Nanobody variants against a Saccharothrix HEAT repeat protein

Target sequence: MLADIRTGDPQVANQALLELTYDDPDGDWVEPILLEHLAPKYDVRLRLLATTCLGHLARIHGKITRGTVVPTLRTLLSDPVVGGTAQDALDDIDQFAPAEPRARP

Starting nanobody (VHH) sequence: QVQLQESGGGLVQPGGSLRLSCAASGSISSDNRMGWYRQTPGNQRELVATIDDDGRTAYADSLKGRFTISRENAENTVYLQMNSLKPEDTAIYYCKYRGYIGLFFYESYWGQGTQVTVSS

Predicted structure:
């Protein structure tokens, strides 16, 4: 699965990244892999998918390493290709993995 | 396909209140979130509040005490109660729907926007 991400074939890498994102039971292992694949050197489809998957991690697990993930996504907001997707991921993170646990009356 | 119908905007004096409504129709996913975003001229659209199908909410930090999002799932309608309105709240307010479909898919739709103007 990691080898499939590293092949350079975008379709194979995208499928492997999706499978890793949903197979990781707590998200801690796949999170740095997703963060790596935001870099401009990667194919745009892989970058978009990695960005989307960071939002999925927050939704699936209810947690994410906000101290690294949020600032990284914010650097992408001005990117003409991935910026909209980065905003969507930030909104998912705010909804599903907020900085403070949900509500005490 | 999901269609969003916003209502409730208008002109109000500082300190006043408004309640926005957004009704979603069409193929509504059971796993979704809806929310409100706002945009002022020359600025990016910003989050105001979101609520998921379970009723969990998120707010922009500066707005939490003044704005309350709520939801009626039977009618797929979300409301934004805006109290203690300030001139800085003047913006176009957009409803957004995001439906999650299985593990790998989602779709998003925006409303047309409703103008809120807070002016003396």
């Amino acid at each position: 699965m990691l080898a499939d991400i590293r092949t350079g074939d975008p379709q194979v890498a995208n499928q492997a990244l999706l499978e890793l994102t949903y197979d990781d039971p707590d998200g801690d292992w796949v999170e740095p892999i997703l963060l790596e694949h935001l870099a401009p050197k990667y194919d745009v489809r892989l970058r978009l998918l990695a960005t989307t998957c960071l939002g999925h991690l927050a939704r699936i697990h209810g947690k994410i390493t906000r101290g690294t993930v949020v600032p990284t996504l914010r650097t992408l907001l001005s990117d003409p290709v991935v910026g909209g997707t980065a905003q969507d991921a930030l909104d998912d993170i705010d909804q599903f993995a907020p900085a403070e646990p949900r509500a005490r009356p | 396909q999901v269609q969003l119908q916003e209502s409730g905007g208008g002109l109000v004096q500082p300190g006043g209140s408004l309640r926005l409504s957004c009704a979603a129709s069409g193929s509504i996913s059971s796993d979704n979130r809806m929310g409100w975003y706002r945009q002022t001229p020359g600025n990016q659209r910003e989050l105001v509040a979101t609520i998921d199908d379970d009723g969990r909410t998120a707010y922009a930090d500066s707005l939490k005490g003044r704005f309350t999002i709520s939801r009626e799932n039977a009618e797929n309608t979300v409301y934004l109660q805006m109290n203690s309105l300030k001139p800085e709240d003047t913006a176009i307010y957009y409803c957004k729907y995001r439906g999650y479909i299985g593990l790998f898919f989602y779709e998003s739709y925006w409303g047309q926007g409703t103008q809120v103007t807070v002016s003396s």

The site is largely helical. Binder CDR3 lies against target Leu18, Tyr22, Thr52, Arg59 and Phe96 and forms salt bridges with target Asp88 and Asp92. CDR1 pairs with target Arg59 and Asp92, CDR2 gathers around target Gln95, and framework Tyr37 hydrogen-bonds to target Asp91.

All structures and binding outcomes here are predictions from modeled complexes, not measurements. Numbering is sequential along each chain, not by an antibody scheme. Replacements are always in the binder, and the baseline is the best design so far.

1. The variant p.Tyr100Phe alters a CDR3 residue that rests against target Arg59, Asp92 and Phe96 and hydrogen-bonds to Asp92. Once it is introduced, the nanobody becomes a weaker binder in the prediction. No reliable pose emerges. Phenylalanine lacks only the hydroxyl, so the bond to Asp92 probably helps to seat the ring in this arrangement. The baseline stays.

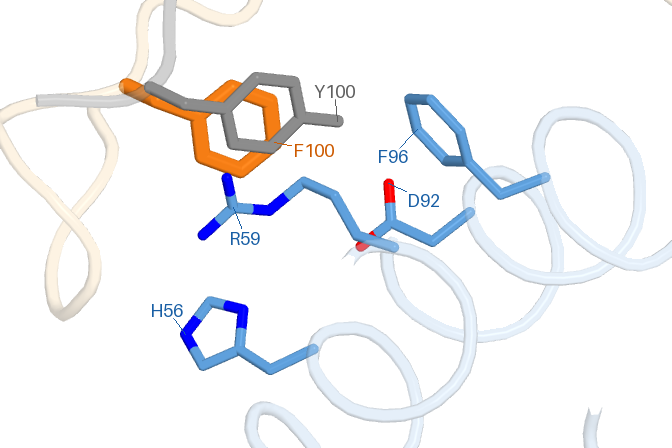
Position 100 with p.Tyr100Phe, the old side chain in gray, the new in orange, and target His56, Arg59, Asp92 and Phe96 in blue. Throughout, dashed lines are the polar contacts of just the one model drawn; the description keeps to bonds found in a majority of the models.

2. This variant combines p.Arg33Thr, p.Gly55Tyr and p.Tyr106Arg. In CDR1, Arg33 lies along target Asp91 and Gln95 and forms a salt bridge with Asp92. Gly55 in CDR2 has no consistent partner, and Tyr106 in CDR3 touches target Thr52. Model output for the set: impaired binding to the target. The binder cannot be placed with confidence, and the effects cannot be separated. None is kept.

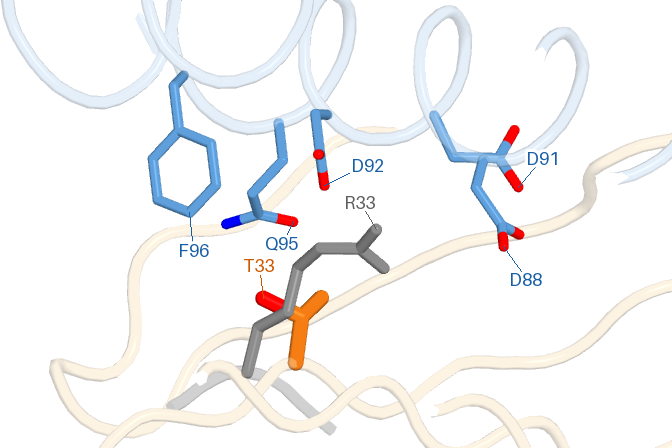
The replacement p.Arg33Thr beside target Asp88, Asp91, Asp92, Gln95 and Phe96.

3. Both p.Arg56Thr and p.Thr57Val fall in CDR2, where Arg56 makes a backbone hydrogen bond with target Gln95 and Thr57 only grazes it. If they are introduced, binding is predicted to weaken. The pose is uncertain, and the earlier contacts offer little explanation, since a backbone bond needs no particular side chain. The baseline stays.

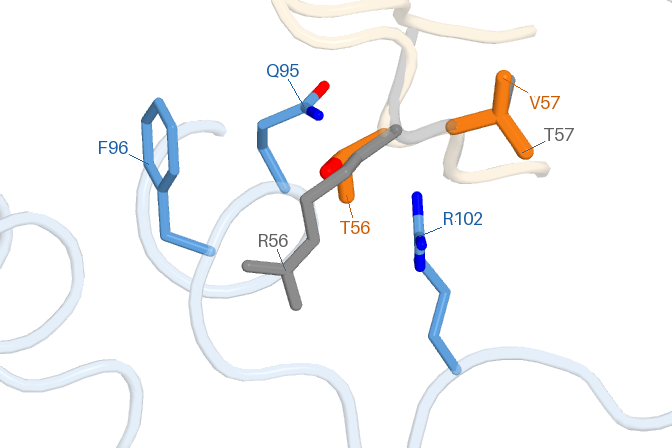
The replacements p.Arg56Thr and p.Thr57Val, laid onto the earlier pose, near target Gln95, Phe96 and Arg102.

4. Here p.Asp52Leu, p.Tyr100Glu and p.Phe104Tyr come together. Asp52 in CDR2 leans on target Gln95, Tyr100 bonds to target Asp92, and Phe104 in CDR3 covers target Leu18 and Tyr22. Predicted annotation for the set: affinity-reducing. No dependable complex results. A glutamate near Asp92 could be repelled, though either other replacement may be responsible. All are dropped.

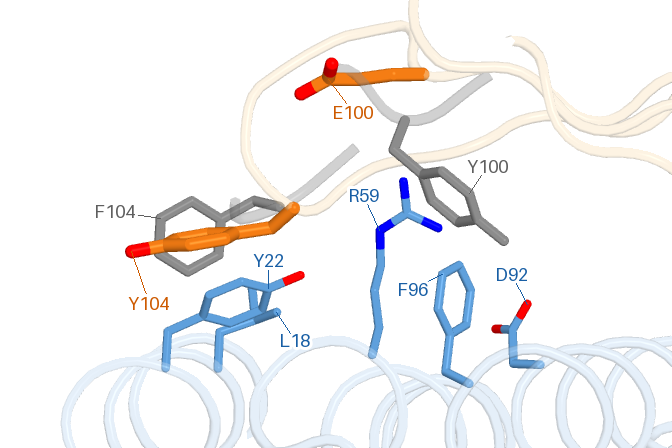
The replacements p.Phe104Tyr and p.Tyr100Glu with target Leu18, Tyr22, Arg59, Asp92 and Phe96.

5. This variant carries p.Thr57Phe, p.Leu103Trp and p.Ser108Asn. Thr57 brushes target Gln95. In CDR3, Leu103 meets target Tyr22 through packing and a backbone hydrogen bond, while Ser108 has no regular contact. Once these are introduced, the nanobody becomes a tighter binder in the model. Trp103 spreads across target Thr21, Tyr22, His56 and Ile60 and makes a backbone hydrogen bond with Arg59. Phe57 reaches target Ala103, Asn108 bonds to target Asp88, and binder Arg56 gains contact with target Phe96. The broad indole plausibly covers more nonpolar surface than leucine, but its share of the gain is not isolated. All three enter the baseline.

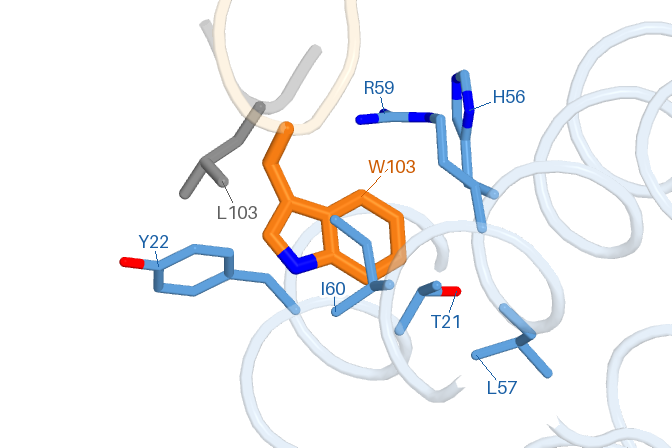
The replacement p.Leu103Trp among target Thr21, Tyr22, His56, Leu57, Arg59 and Ile60.

6. The variant p.Phe57Met changes the CDR2 ring that sits against target Ala103. Model output: impaired binding to the target. No convincing pose is found. A flexible methionine may brace against the target's C-terminal stretch less well than a rigid, flat ring. Phe57 stays.

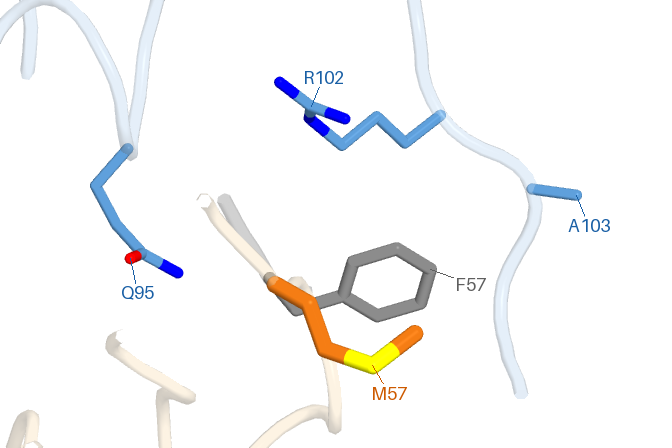
The replacement p.Phe57Met near target Gln95, Arg102 and Ala103.

7. The replacements p.Ala58Gly and p.Arg98Gly each remove a side chain. Ala58 in CDR2 skims target Asp94, Gln95 and Arg102, while Arg98 in CDR3 forms salt bridges with target Asp88 and Asp92. If both are introduced, binding is expected to weaken greatly. The placement is unreliable. Lost charge pairing is a likely cause, although the glycines may also loosen their loops. Neither is kept.

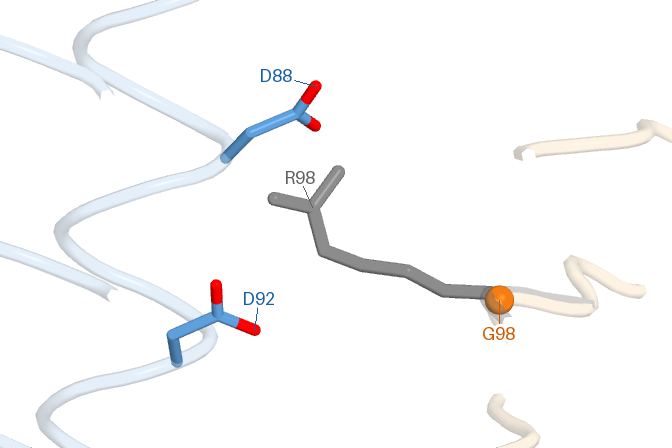
The replacement p.Arg98Gly, laid onto the earlier pose, opposite target Asp88 and Asp92.

8. The pair p.Asp54Ser and p.Tyr59Glu changes CDR2 residues that have no lasting contact with the target. Predicted annotation for the pair: affinity-enhancing. Glu59 forms a salt bridge with target Arg104, which Ser54 just brushes. Binder Leu47 now meets target Asp91, and binder Thr50 and Ile51 gain contacts with target Gln95. An acid facing this arginine-bearing loop is the likeliest explanation, though neither replacement is tested alone. Both join the baseline.

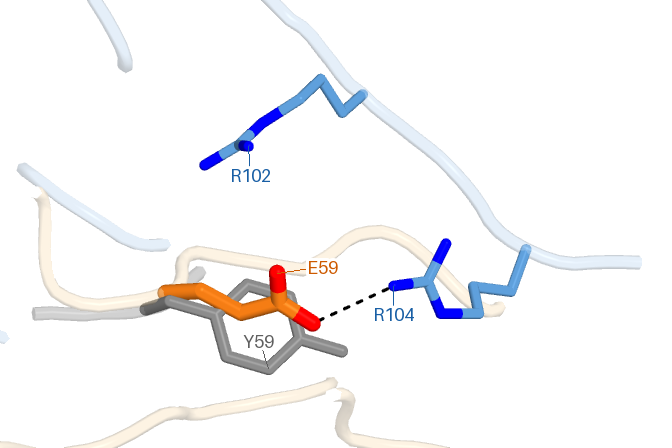
The replacement p.Tyr59Glu beside target Arg102 and Arg104.

9. The variant p.Asp52Ser shortens a CDR2 residue lying against target Gln95 and Phe96. Once it is introduced, the nanobody is predicted to become a weaker binder. Ser52 hardly reaches Gln95, and the pose shifts. New contacts form with target Asp79, Gln87 and Gln95, but the salt bridges from binder Asp31 to target Arg59 and from binder Arg33 to target Asp92 disappear. Aspartate may help hold the binder in register. Asp52 stays.

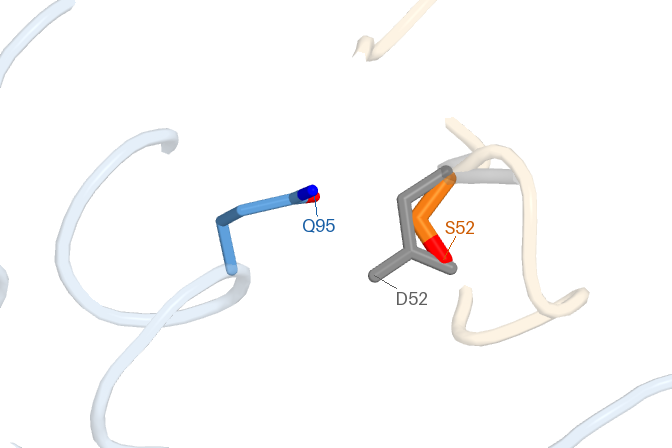
The replacement p.Asp52Ser near target Gln95, with the old binder laid onto the new pose.

10. The variant p.Gly55His adds a side chain where CDR2 now makes a backbone-to-backbone hydrogen bond with target Arg104. Model output: essentially unaltered binding to the target. His55 keeps the bond and also rests against Arg104. There seems to be room for a ring at this edge, but little to gain from it. The baseline keeps Gly55.

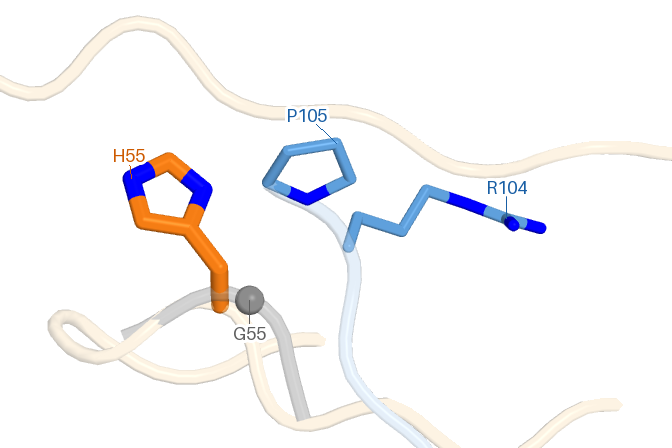
The replacement p.Gly55His next to target Arg104 and Pro105.

11. The variant p.Arg98Ser changes only the CDR3 arginine paired with target Asp88 and Asp92. If it is introduced, binding is predicted to weaken sharply. The model settles on no trustworthy pose. Serine, like the glycine in variant 7, is short and uncharged, which suggests that this acidic patch needs a long, positive partner. Arg98 stays.

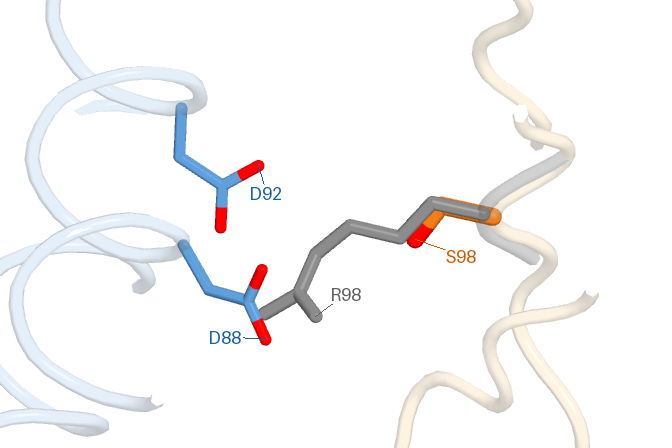
The replacement p.Arg98Ser, laid onto the earlier pose, facing target Asp88 and Asp92.

12. The variant p.Arg33Asn alters the CDR1 residue that lies over target Asp91, Gln95 and Phe96 and forms a salt bridge with Asp92. Predicted annotation: affinity-enhancing. Asn33 hydrogen-bonds to target Gln95. Binder Arg56 gains a bond to the backbone of target Arg59, Phe57 a backbone bond with target Arg102, and Ala58 contact with Gln95, while binder Tyr37 leaves target Asp91. A compact amide may let CDR2 settle closer, outweighing the lost salt bridge. Asn33 enters the baseline.

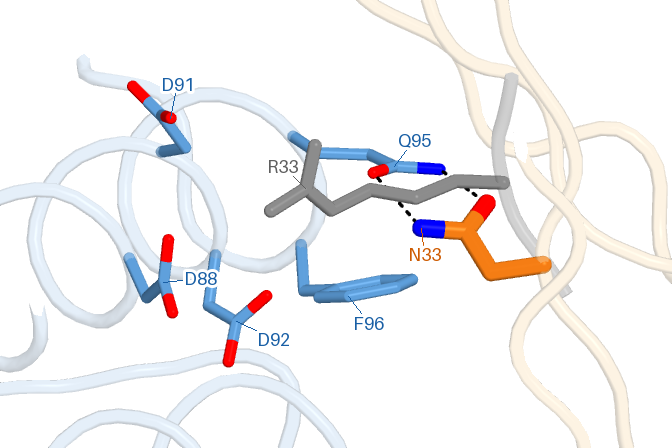
The replacement p.Arg33Asn with target Asp88, Asp91, Asp92, Gln95 and Phe96.

13. The variant p.Ala58Phe enlarges a CDR2 residue now nestled against target Asp94 and Gln95. Once it is introduced, the nanobody becomes a weaker binder by prediction. Phe58 retains both neighbors and adds target Arg102, and binder Arg98 regains a salt bridge with target Asp92. These contacts do not explain the decline, though a bulky nonpolar ring may suit such polar surroundings poorly. Ala58 stays.

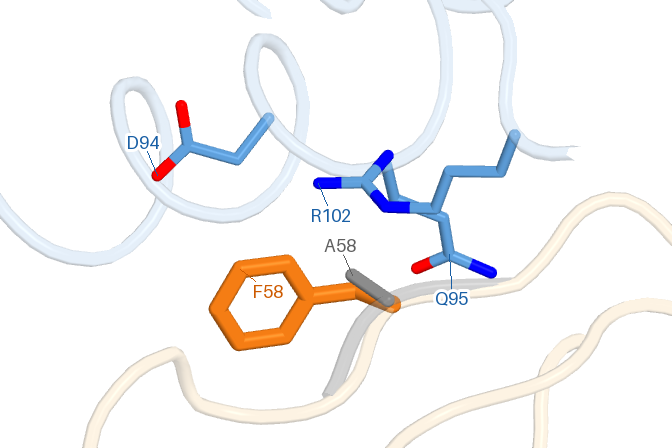
The replacement p.Ala58Phe against target Asp94, Gln95 and Arg102.

14. The variant p.Tyr100Val returns to CDR3, where Tyr100 now rests only on target Arg59, without its original bond to Asp92. Model output: improved binding to the target. Val100 keeps the Arg59 contact. Binder Arg98 pairs with target Asp92, although it also nears the like-charged Arg59. Binder Trp103 gains target Leu18, while Phe104 leaves target Thr21, Tyr22 and Cys53. Unlike in variant 1, the hydroxyl has no bond to lose, and a smaller side chain may give Arg98 room. Val100 joins the baseline.

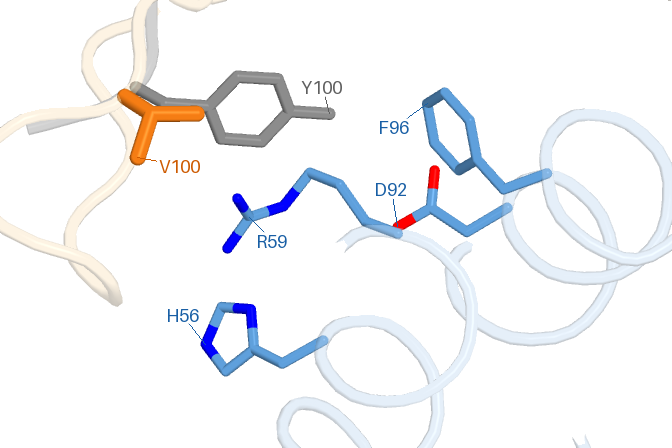
The replacement p.Tyr100Val among target His56, Arg59, Asp92 and Phe96.

15. The replacement p.Tyr106Arg, part of variant 2, now comes alone. Tyr106 at this stage both lies against and hydrogen-bonds to target His56 and Arg59. If it is replaced, binding is expected to weaken markedly. Arg106 finds no stable partner, binder Trp103 loses target Thr21, and binder Phe104 loses its backbone bond with target His56. Removing the ring and adding positive charge near Arg59 probably unsettles the neighboring loop. Tyr106 stays.

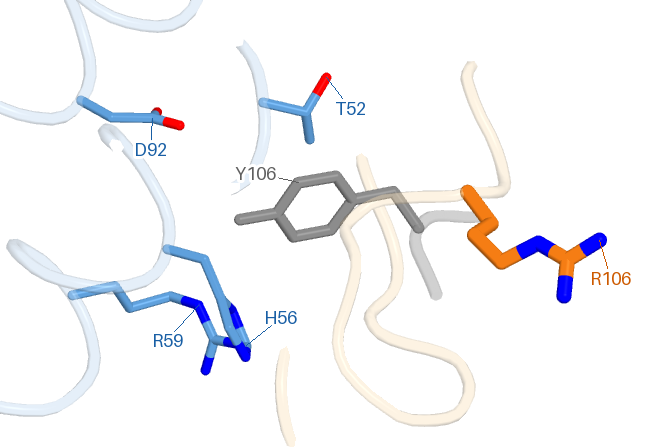
The replacement p.Tyr106Arg near target Thr52, His56, Arg59 and Asp92.

16. This variant joins p.Asn33Leu and p.Phe104His. Asn33 bonds to target Gln95, while Phe104 covers target Leu18 and His56 and makes a backbone bond with the latter. Predicted annotation for the pair: strongly affinity-reducing. The pose is too uncertain to read. Leucine cannot make the amide's bond, and histidine is a more polar neighbor for Leu18, so either could contribute. Both are dropped.

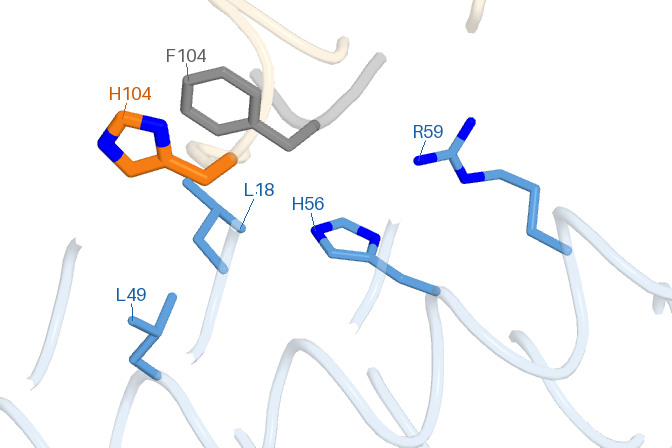
The replacement p.Phe104His beside target Leu18, Leu49, His56 and Arg59.

17. The variant p.Asn33Arg restores the starting CDR1 residue in place of the amide bonded to target Gln95. Once it is introduced, the nanobody becomes a much weaker binder in the prediction. No credible pose remains. In line with variant 12, arginine may be too long here, and it could compete with binder Arg98 for target Asp92. Asn33 stays.

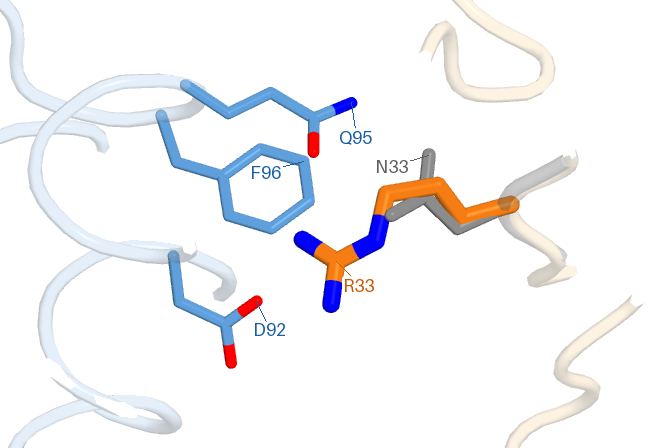
The replacement p.Asn33Arg, laid onto the earlier pose, near target Asp92, Gln95 and Phe96.

The best design overall is variant 14, carrying p.Arg33Asn, p.Asp54Ser, p.Thr57Phe, p.Tyr59Glu, p.Tyr100Val, p.Leu103Trp and p.Ser108Asn. It is predicted to bind far better than the start, and its interface is modeled with confidence.

Final sequence: QVQLQESGGGLVQPGGSLRLSCAASGSISSDNNMGWYRQTPGNQRELVATIDDSGRFAEADSLKGRFTISRENAENTVYLQMNSLKPEDTAIYYCKYRGVIGWFFYENYWGQGTQVTVSS

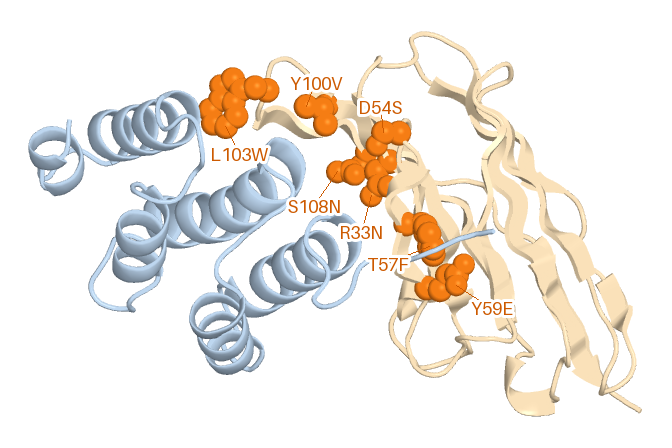
The whole final complex, with the target in pale blue, the binder in pale orange, and side chains that differ from the start as orange spheres.

Against this target, the predictions favor an aromatic CDR3 over the helical surface from target Leu18 to Ile60. Binder Trp103 covers it broadly, Phe104 meets target Leu18 and His56, and Tyr106 both packs and hydrogen-bonds at target His56 and Arg59. The evidence is most direct for Tyr106, since positions 103 and 104 change only in combinations. Position 100 does well as a small nonpolar valine once tyrosine there no longer bonds to target Asp92.

The predictions also favor matched charges: binder Arg98 at target Asp92, Asp31 at target Arg59, and Glu59 at target Arg104. Around target Gln95 and Phe96, they prefer a short amide at binder position 33, aspartate at 52 and a small alanine at 58, with a phenylalanine at 57 against the target's C-terminal loop.

The replacements to avoid, by these predictions, are above all a short, neutral residue at 98 and arginine at 33 or 106, followed by serine at 52, methionine at 57 and a bulky ring at 58. Added contacts alone do not ensure better predicted binding, and a side chain's value can change as the surrounding interface shifts.